Scientist: A tyrosine flanked by glutamates marks this site on the target, a DUF433 domain-containing protein.

Target sequence: MARRSCYAEAVEETMTDQSLLERITAQAEIMDGKPVVRGTRLTVPFLLGLLAHGATVDEILEEYEGLTREDIQACLLFASRSLEQTSFLPSVREAI

Starting nanobody, numbered sequentially along the chain: QVQLVESGGGLVQVGGSLRLSCVVSGSHFSLLVVGWYRQAPGKRREMVADIDPFGNTDYAGSVKGRFTISRDNAKKTSYLQMNNVKPEDTGVYYCRLDSDNDYWGQGTQVTVSS

Co-folded model of the target and the binder:
Amino acid sequence: MARRSCYAEAVEETMTDQSLLERITAQAEIMDGKPVVRGTRLTVPFLLGLLAHGATVDEILEEYEGLTREDIQACLLFASRSLEQTSFLPSVREAI
Amino acid sequence: QVQLVESGGGLVQVGGSLRLSCVVSGSHFSLLVVGWYRQAPGKRREMVADIDPFGNTDYAGSVKGRFTISRDNAKKTSYLQMNNVKPEDTGVYYCRLDSDNDYWGQGTQVTVSS
Repeated sequence: MARRSCYAEAVEETMTDQSLLERITAQAEIMDGKPVVRGTRLTVPFLLGLLAHGATVDEILEEYEGLTREDIQACLLFASRSLEQTSFLPSVREAI
Repeated sequence: QVQLVESGGGLVQVGGSLRLSCVVSGSHFSLLVVGWYRQAPGKRREMVADIDPFGNTDYAGSVKGRFTISRDNAKKTSYLQMNNVKPEDTGVYYCRLDSDNDYWGQGTQVTVSS
């Protein structure tokens, strides 16, 4: 049986993506408007930085009990969608 | 069971140096922001320095250039190197792990004498 997305699949790519992106919020009052996981002060760059430095999802969830696996997935999706909207030339100093 | 134990406090002369240590157990230390705070008698606890998992540091203006925070993830330990200490640096120094549960140590006394 199709989930709630069955009526929207022709219009949207997936209801799962939309549901995940709703977990990320940016409000001026919280971390100066940086994207955070809803209900926390944990920024998307911070959590992705942990992953980039070798943390597993399970280790992150163990230390940050307010998070779910879906919150980490939401961070990844948010970053992916942000990159789709921006053309990047690799920075010689940081990206290399 | 997360535990934080500060050590290295004591009496130090004005202009002297002291190194504080905070040993952490029961956590994935390398994933957490570690901070040092201090409190003088009758005053509010104030931030002194913190260091994130990536090595980025931030300092209170009153200690910038004199104190250095560092971490050794293999030993689950943070250090606060206090150089050129002033009487205003007197207080109880606490380490803190910034997580959902916000863990604090019991503190170590630093007393700066003239």

Colleague: All structures and binding effects here are computed, not measured, and may be mistaken. That tyrosine, the target's Tyr64, follows a helix carrying Glu59, Glu62 and Glu63. A neighboring helix presents Phe46, Leu50 and His53. Each round alters the incumbent, the best binder so far.

Scientist: Consider D100R in CDR3. Asp100 lies against the target's Tyr64 and Glu65, hydrogen-bonding to the backbone of Glu65 and Gly66. Does it raise, lower or preserve predicted binding?

Colleague: Preserves it, roughly, so the incumbent stays. Arginine keeps the Glu65 backbone bond but forms no salt bridge, which may be why reversing the charge gains nothing.

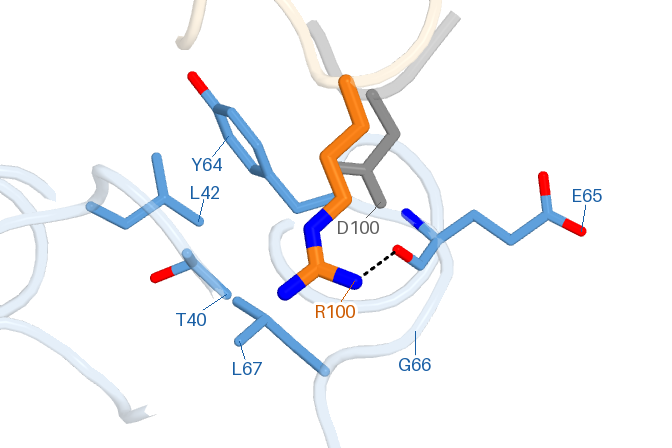
D100R near the target's Tyr64, Glu65 and Gly66, with the old side chain gray, the new one orange and target residues blue. Only one of the repeated predictions is pictured each time, with dashes for its possible hydrogen bonds; the text counts only contacts that most of the models share.

Scientist: Quick question: does L31Y in CDR1 improve binding? Leu31 rests on the target's Ala55 and Glu59, its backbone bonded to Tyr64.

Colleague: No, predicted binding is far worse. No reliable pose emerges; perhaps the ring is too bulky.

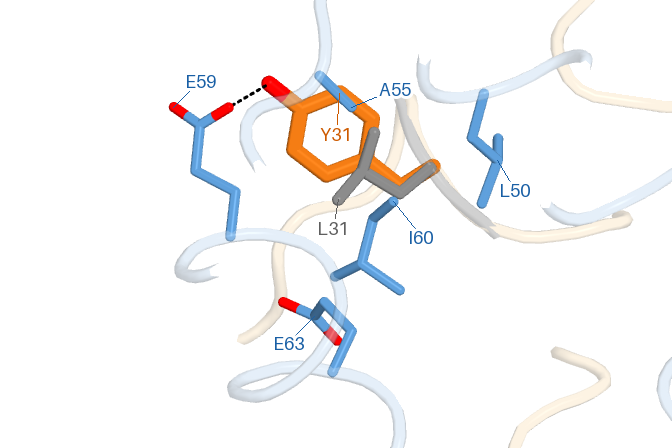
L31Y beside the target's Ala55, Glu59 and Ile60.

Scientist: What is L31H, replacing that same leucine, likely to do?

Colleague: Likely diminish binding sharply. The placement is again uncertain, and a polar ring may be a poor substitute for a greasy, branched chain.

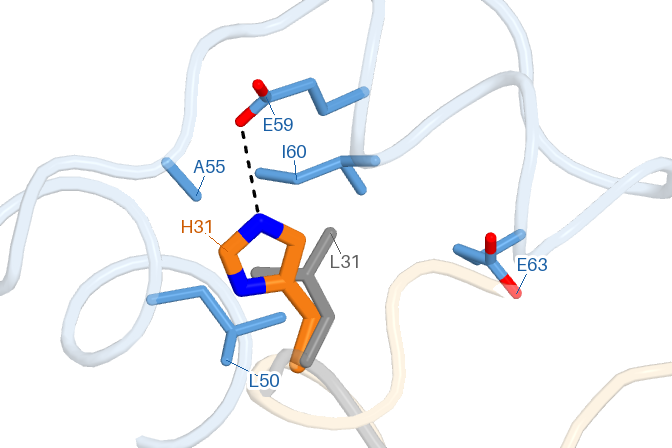
L31H beside the target's Ala55, Glu59 and Ile60.

Scientist: Consider D100G, giving up the aspartate's bonds to the target's Glu65 and Gly66. Which way does binding move?

Colleague: Up, in the prediction, making this the incumbent. Gly100 only grazes Tyr64, but the binder's Ser99 gains a hydrogen bond to the target's Glu63 backbone. Glycine may let the loop settle differently.

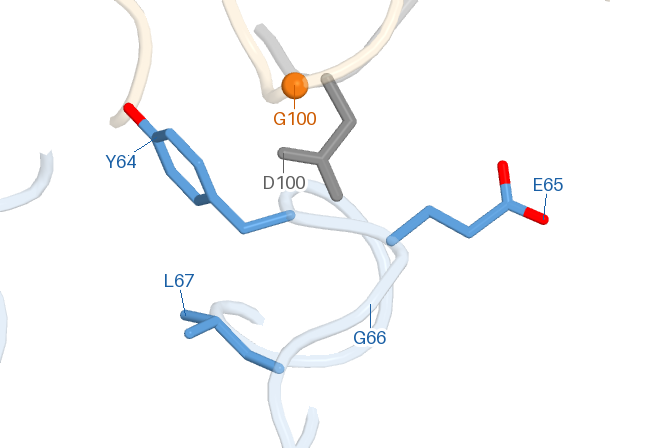
D100G near the target's Tyr64, Glu65 and Gly66.

Scientist: Does F54Q in CDR2 help? Phe54 covers the target's Phe46, Gly49, Leu50 and His53.

Colleague: No, computed binding falls steeply, leaving no dependable pose. Polar glutamine probably suits this largely hydrophobic patch poorly.

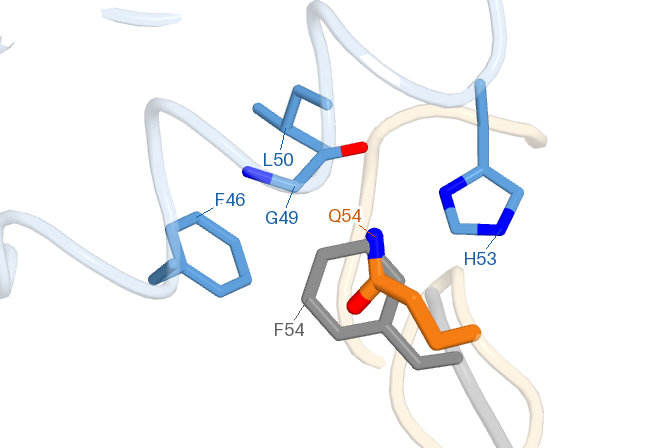
F54Q facing the target's Phe46, Gly49, Leu50 and His53.

Scientist: What might L32F do? Leu32, in CDR1, leans on the target's Glu63 and Tyr64.

Colleague: Likely weaken binding greatly. The complex becomes uncertain, possibly because the ring crowds those residues.

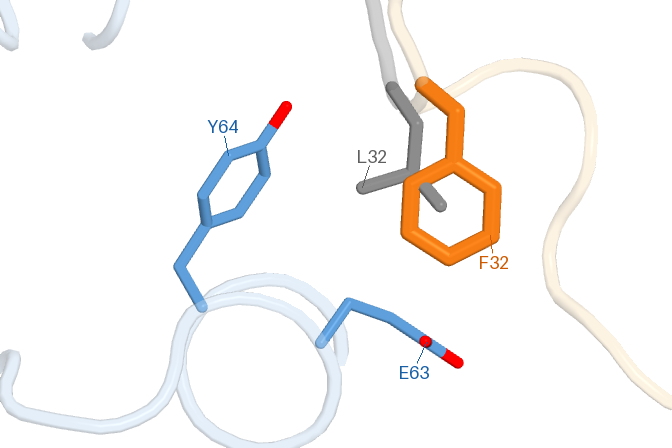
L32F beside the target's Glu63 and Tyr64.

Scientist: Consider L31A, trimming the leucine against the target's Ala55 and Glu59. Higher, lower or unchanged?

Colleague: Predicted binding is far lower, with no trustworthy pose. With rings and a small residue both failing, leucine's particular shape seems to matter.

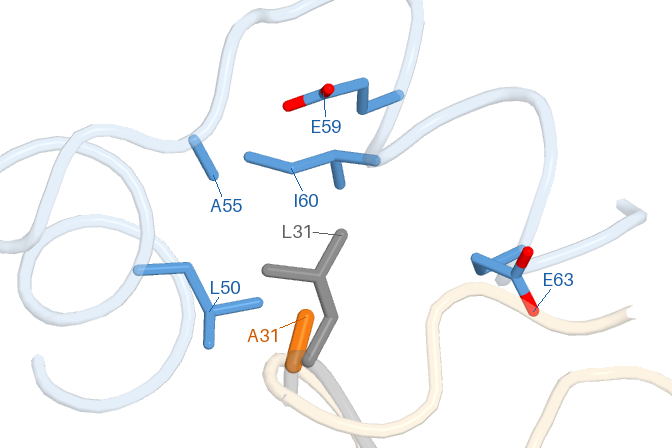
L31A laid onto the earlier design's pose, near the target's Ala55, Glu59 and Ile60.

Scientist: Does F54L bind better, swapping out the ring over the target's Phe46 and Leu50?

Colleague: No, it is predicted to bind much worse. The binder finds no convincing placement, suggesting that hydrophobicity alone is insufficient.

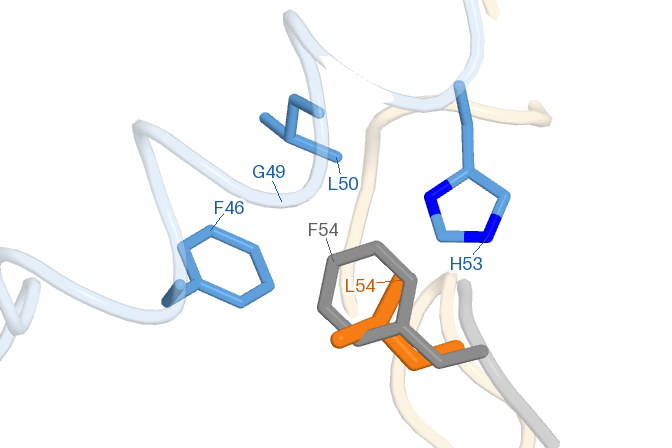
F54L facing the target's Phe46, Gly49, Leu50 and His53.

Scientist: What is L97K in CDR3 likely to do? Leu97 has no consistent contact with the target.

Colleague: Likely enhance binding, and it carries forward. Lys97 forms a salt bridge with the target's Glu63, plausibly the gain on this acidic surface. The binder's Leu31 also picks up Glu63, while Leu32 leaves Tyr64.

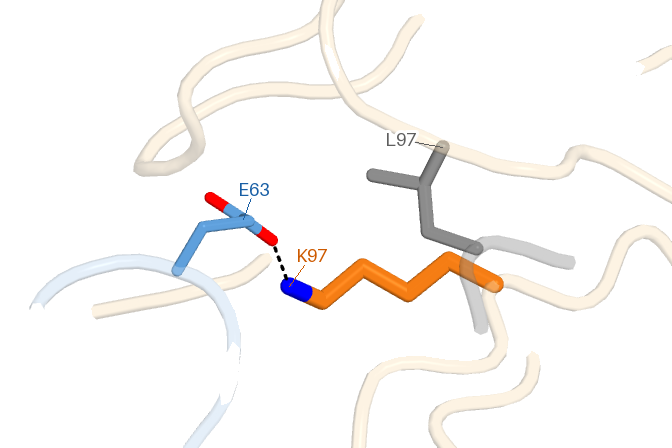
L97K beside the target's Glu63.

Scientist: Consider K97Y/Y103K. Lys97 holds that bridge, and Tyr103 hydrogen-bonds to the target's Glu65. What happens to binding?

Colleague: It is predicted to drop heavily. Neither replacement keeps a lasting contact, and the binder's Leu32 loses Glu63. The missing polar links probably matter, though their shares can't be separated.

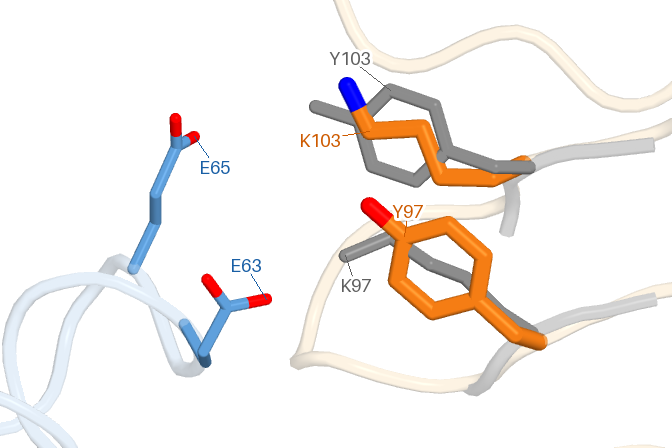
K97Y/Y103K near the target's Glu63 and Glu65.

Scientist: Does L32A/G100M improve things? Leu32 currently rests on the target's Glu63, and Gly100 just brushes Glu65.

Colleague: Yes, predicted binding goes up, and both join the incumbent. Ala32 makes only glancing contact, while Met100 spreads across the target's Thr40, Tyr64, Glu65 and Gly66. That added packing may help, but neither substitution is tested alone.

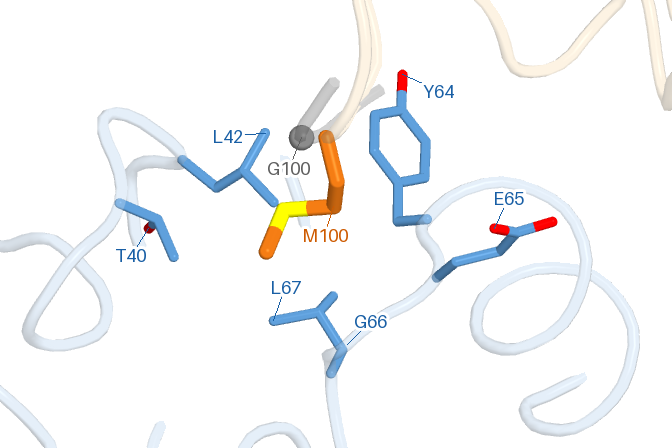
G100M among the target's Thr40, Leu42, Tyr64 and Glu65.

Scientist: What would A32P/K97R do? Ala32 skims the target's Glu63 and Tyr64, and Lys97 pairs with Glu63.

Colleague: Likely diminish binding severely. No credible pose remains. Proline could distort CDR1, or arginine could fit the bridge badly; either or both may be responsible.

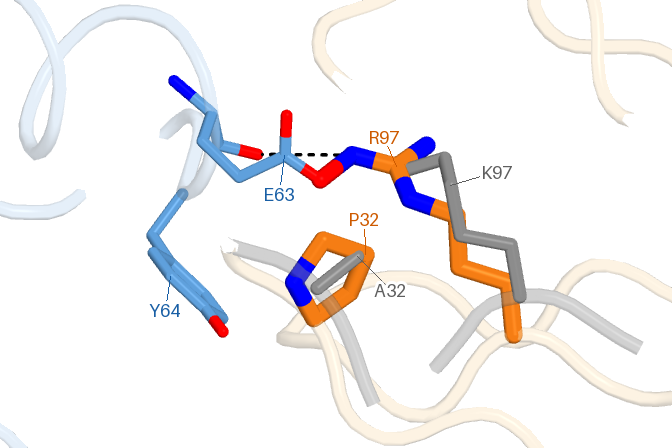
A32P/K97R near the target's Glu63 and Tyr64.

Scientist: Consider D98S in CDR3, where Asp98 hardly meets the target's Tyr64. Does binding rise, fall or hold?

Colleague: It is predicted to rise, giving a new incumbent. Ser98 is just as peripheral, but neighboring Ser99 now nestles against the target's Glu63, bonding to both its side chain and backbone, while Met100 loses Gly66. Removing negative charge near an acidic site may help indirectly.

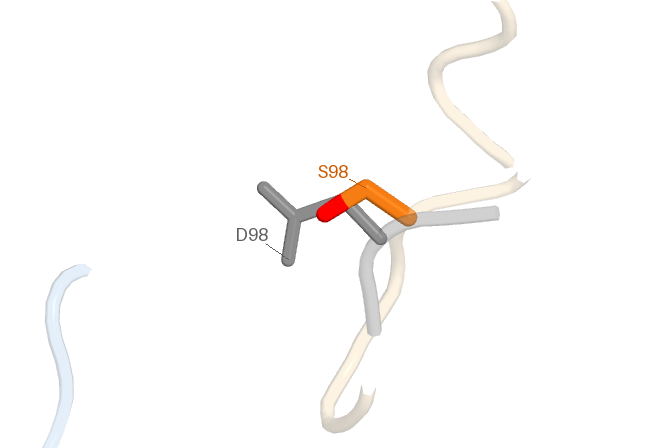
D98S, with no target residue close enough to be drawn.

Scientist: Does F54L help on this incumbent? Phe54 still spans the target's Phe46, Gly49, Leu50 and His53.

Colleague: No, modelled binding is again far worse. Leucine keeps Gly49 and His53 but misses Phe46 and Leu50, apparently lacking the ring's reach.

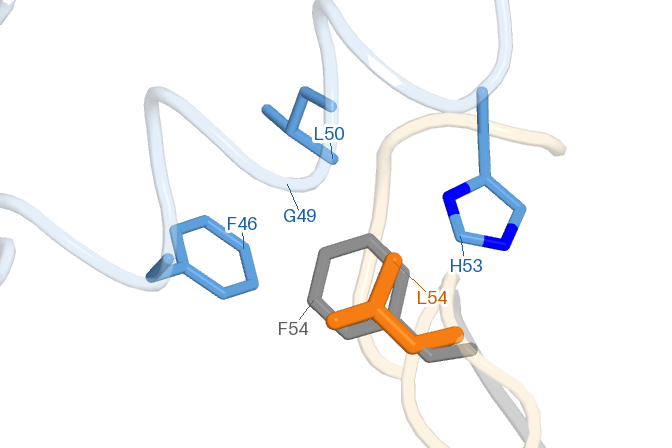
F54L against the target's Phe46, Gly49, Leu50 and His53.

Scientist: What is S99Q likely to do? Ser99 has those bonds to the target's Glu63 and also touches Tyr64.

Colleague: Likely reduce binding. Gln99 lies against the target's Leu42 instead, and although Met100 regains Gly66, losing the Glu63 bonds probably costs more.

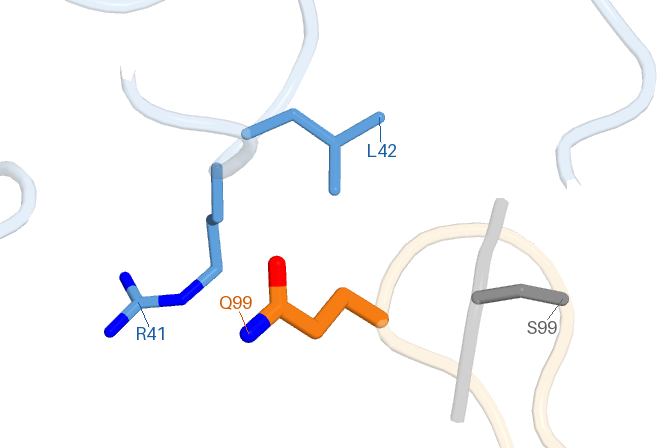
S99Q near the target's Arg41 and Leu42, with the old binder laid onto the new pose.

Scientist: Consider S99K, replacing the same serine at the target's Glu63. Stronger, weaker or similar?

Colleague: Weaker, by prediction. Lys99 bonds to the target's Arg41 backbone and touches Leu42 and Tyr64, and Met100 again regains Gly66. Despite its charge, lysine seems too long to engage Glu63 from here.

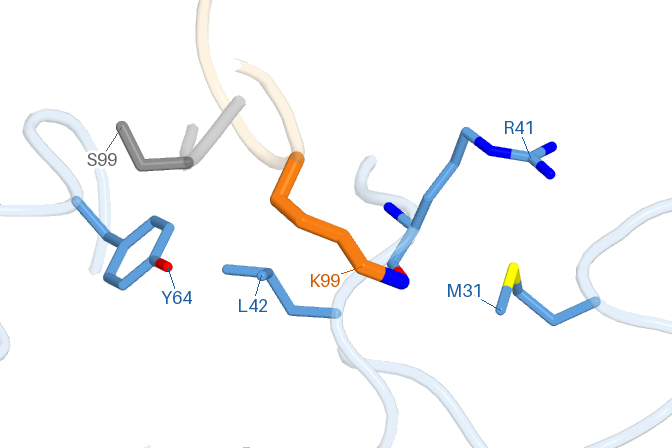
S99K near the target's Arg41, Leu42 and Tyr64, with the old binder laid onto the new pose.

Scientist: Does F54V improve on the phenylalanine lying along the target's helix from Phe46 to His53?

Colleague: No, predicted binding is much poorer. Valine reaches only His53, and the binder's Met100 loses the target's Thr40. As with glutamine and leucine, the broad aromatic face appears to be what's missing.

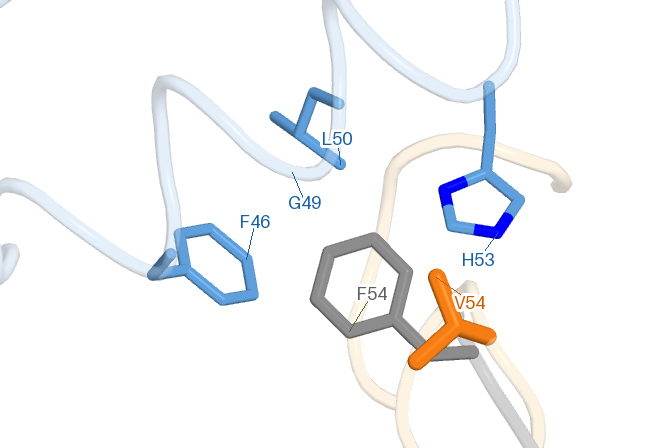
F54V facing the target's Phe46, Gly49, Leu50 and His53.

Scientist: What might S99D do, in place of the serine bonded to the target's Glu63?

Colleague: Likely diminish binding greatly. Asp99 keeps Tyr64, and Met100 recovers Gly66, but the new carboxylate sits close to Glu63. Repulsion on top of lost bonds would explain the larger penalty.

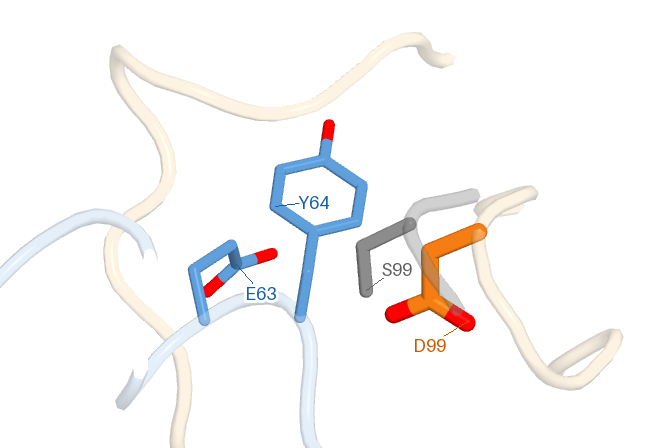
S99D beside the target's Glu63 and Tyr64.

Scientist: Which design comes out best overall?

Colleague: The one carrying L32A/L97K/D98S/D100M. It is predicted to bind far better than the start, with a confidently modelled interface.

Its sequence is: QVQLVESGGGLVQVGGSLRLSCVVSGSHFSLAVVGWYRQAPGKRREMVADIDPFGNTDYAGSVKGRFTISRDNAKKTSYLQMNNVKPEDTGVYYCRKSSMNDYWGQGTQVTVSS

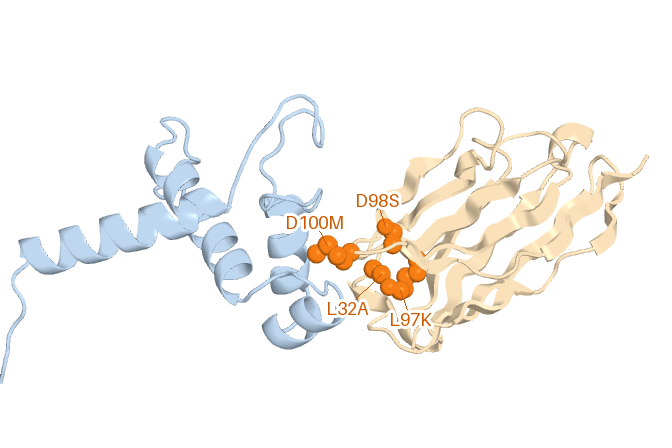
The whole final complex, target pale blue and binder pale orange, with side chains that differ from the start as orange spheres.

Scientist: So what does this target want from a binder?

Colleague: The predictions favor an aromatic ring, Phe54, over the target's Phe46, Gly49, Leu50 and His53, and an aliphatic Leu31 against its Ala55, Glu59 and Ile60. The binder's Val33 and Pro53 add packing on Phe46, and His28 bonds to Glu62 and Glu63, though none of these is varied.

The target's Glu63 is best served by a positive Lys97 and a small hydrogen-bonding Ser99, with neutral serine preferred to aspartate at binder position 98. Flexible Met100, favored together with Ala32, ends up covering the target's Thr40, Leu42, Tyr64, Glu65 and Leu67.

In the binder, the predictions argue against losing the ring at 54, rings or alanine at 31, phenylalanine at 32, and long side chains or, especially, negative charge at 99.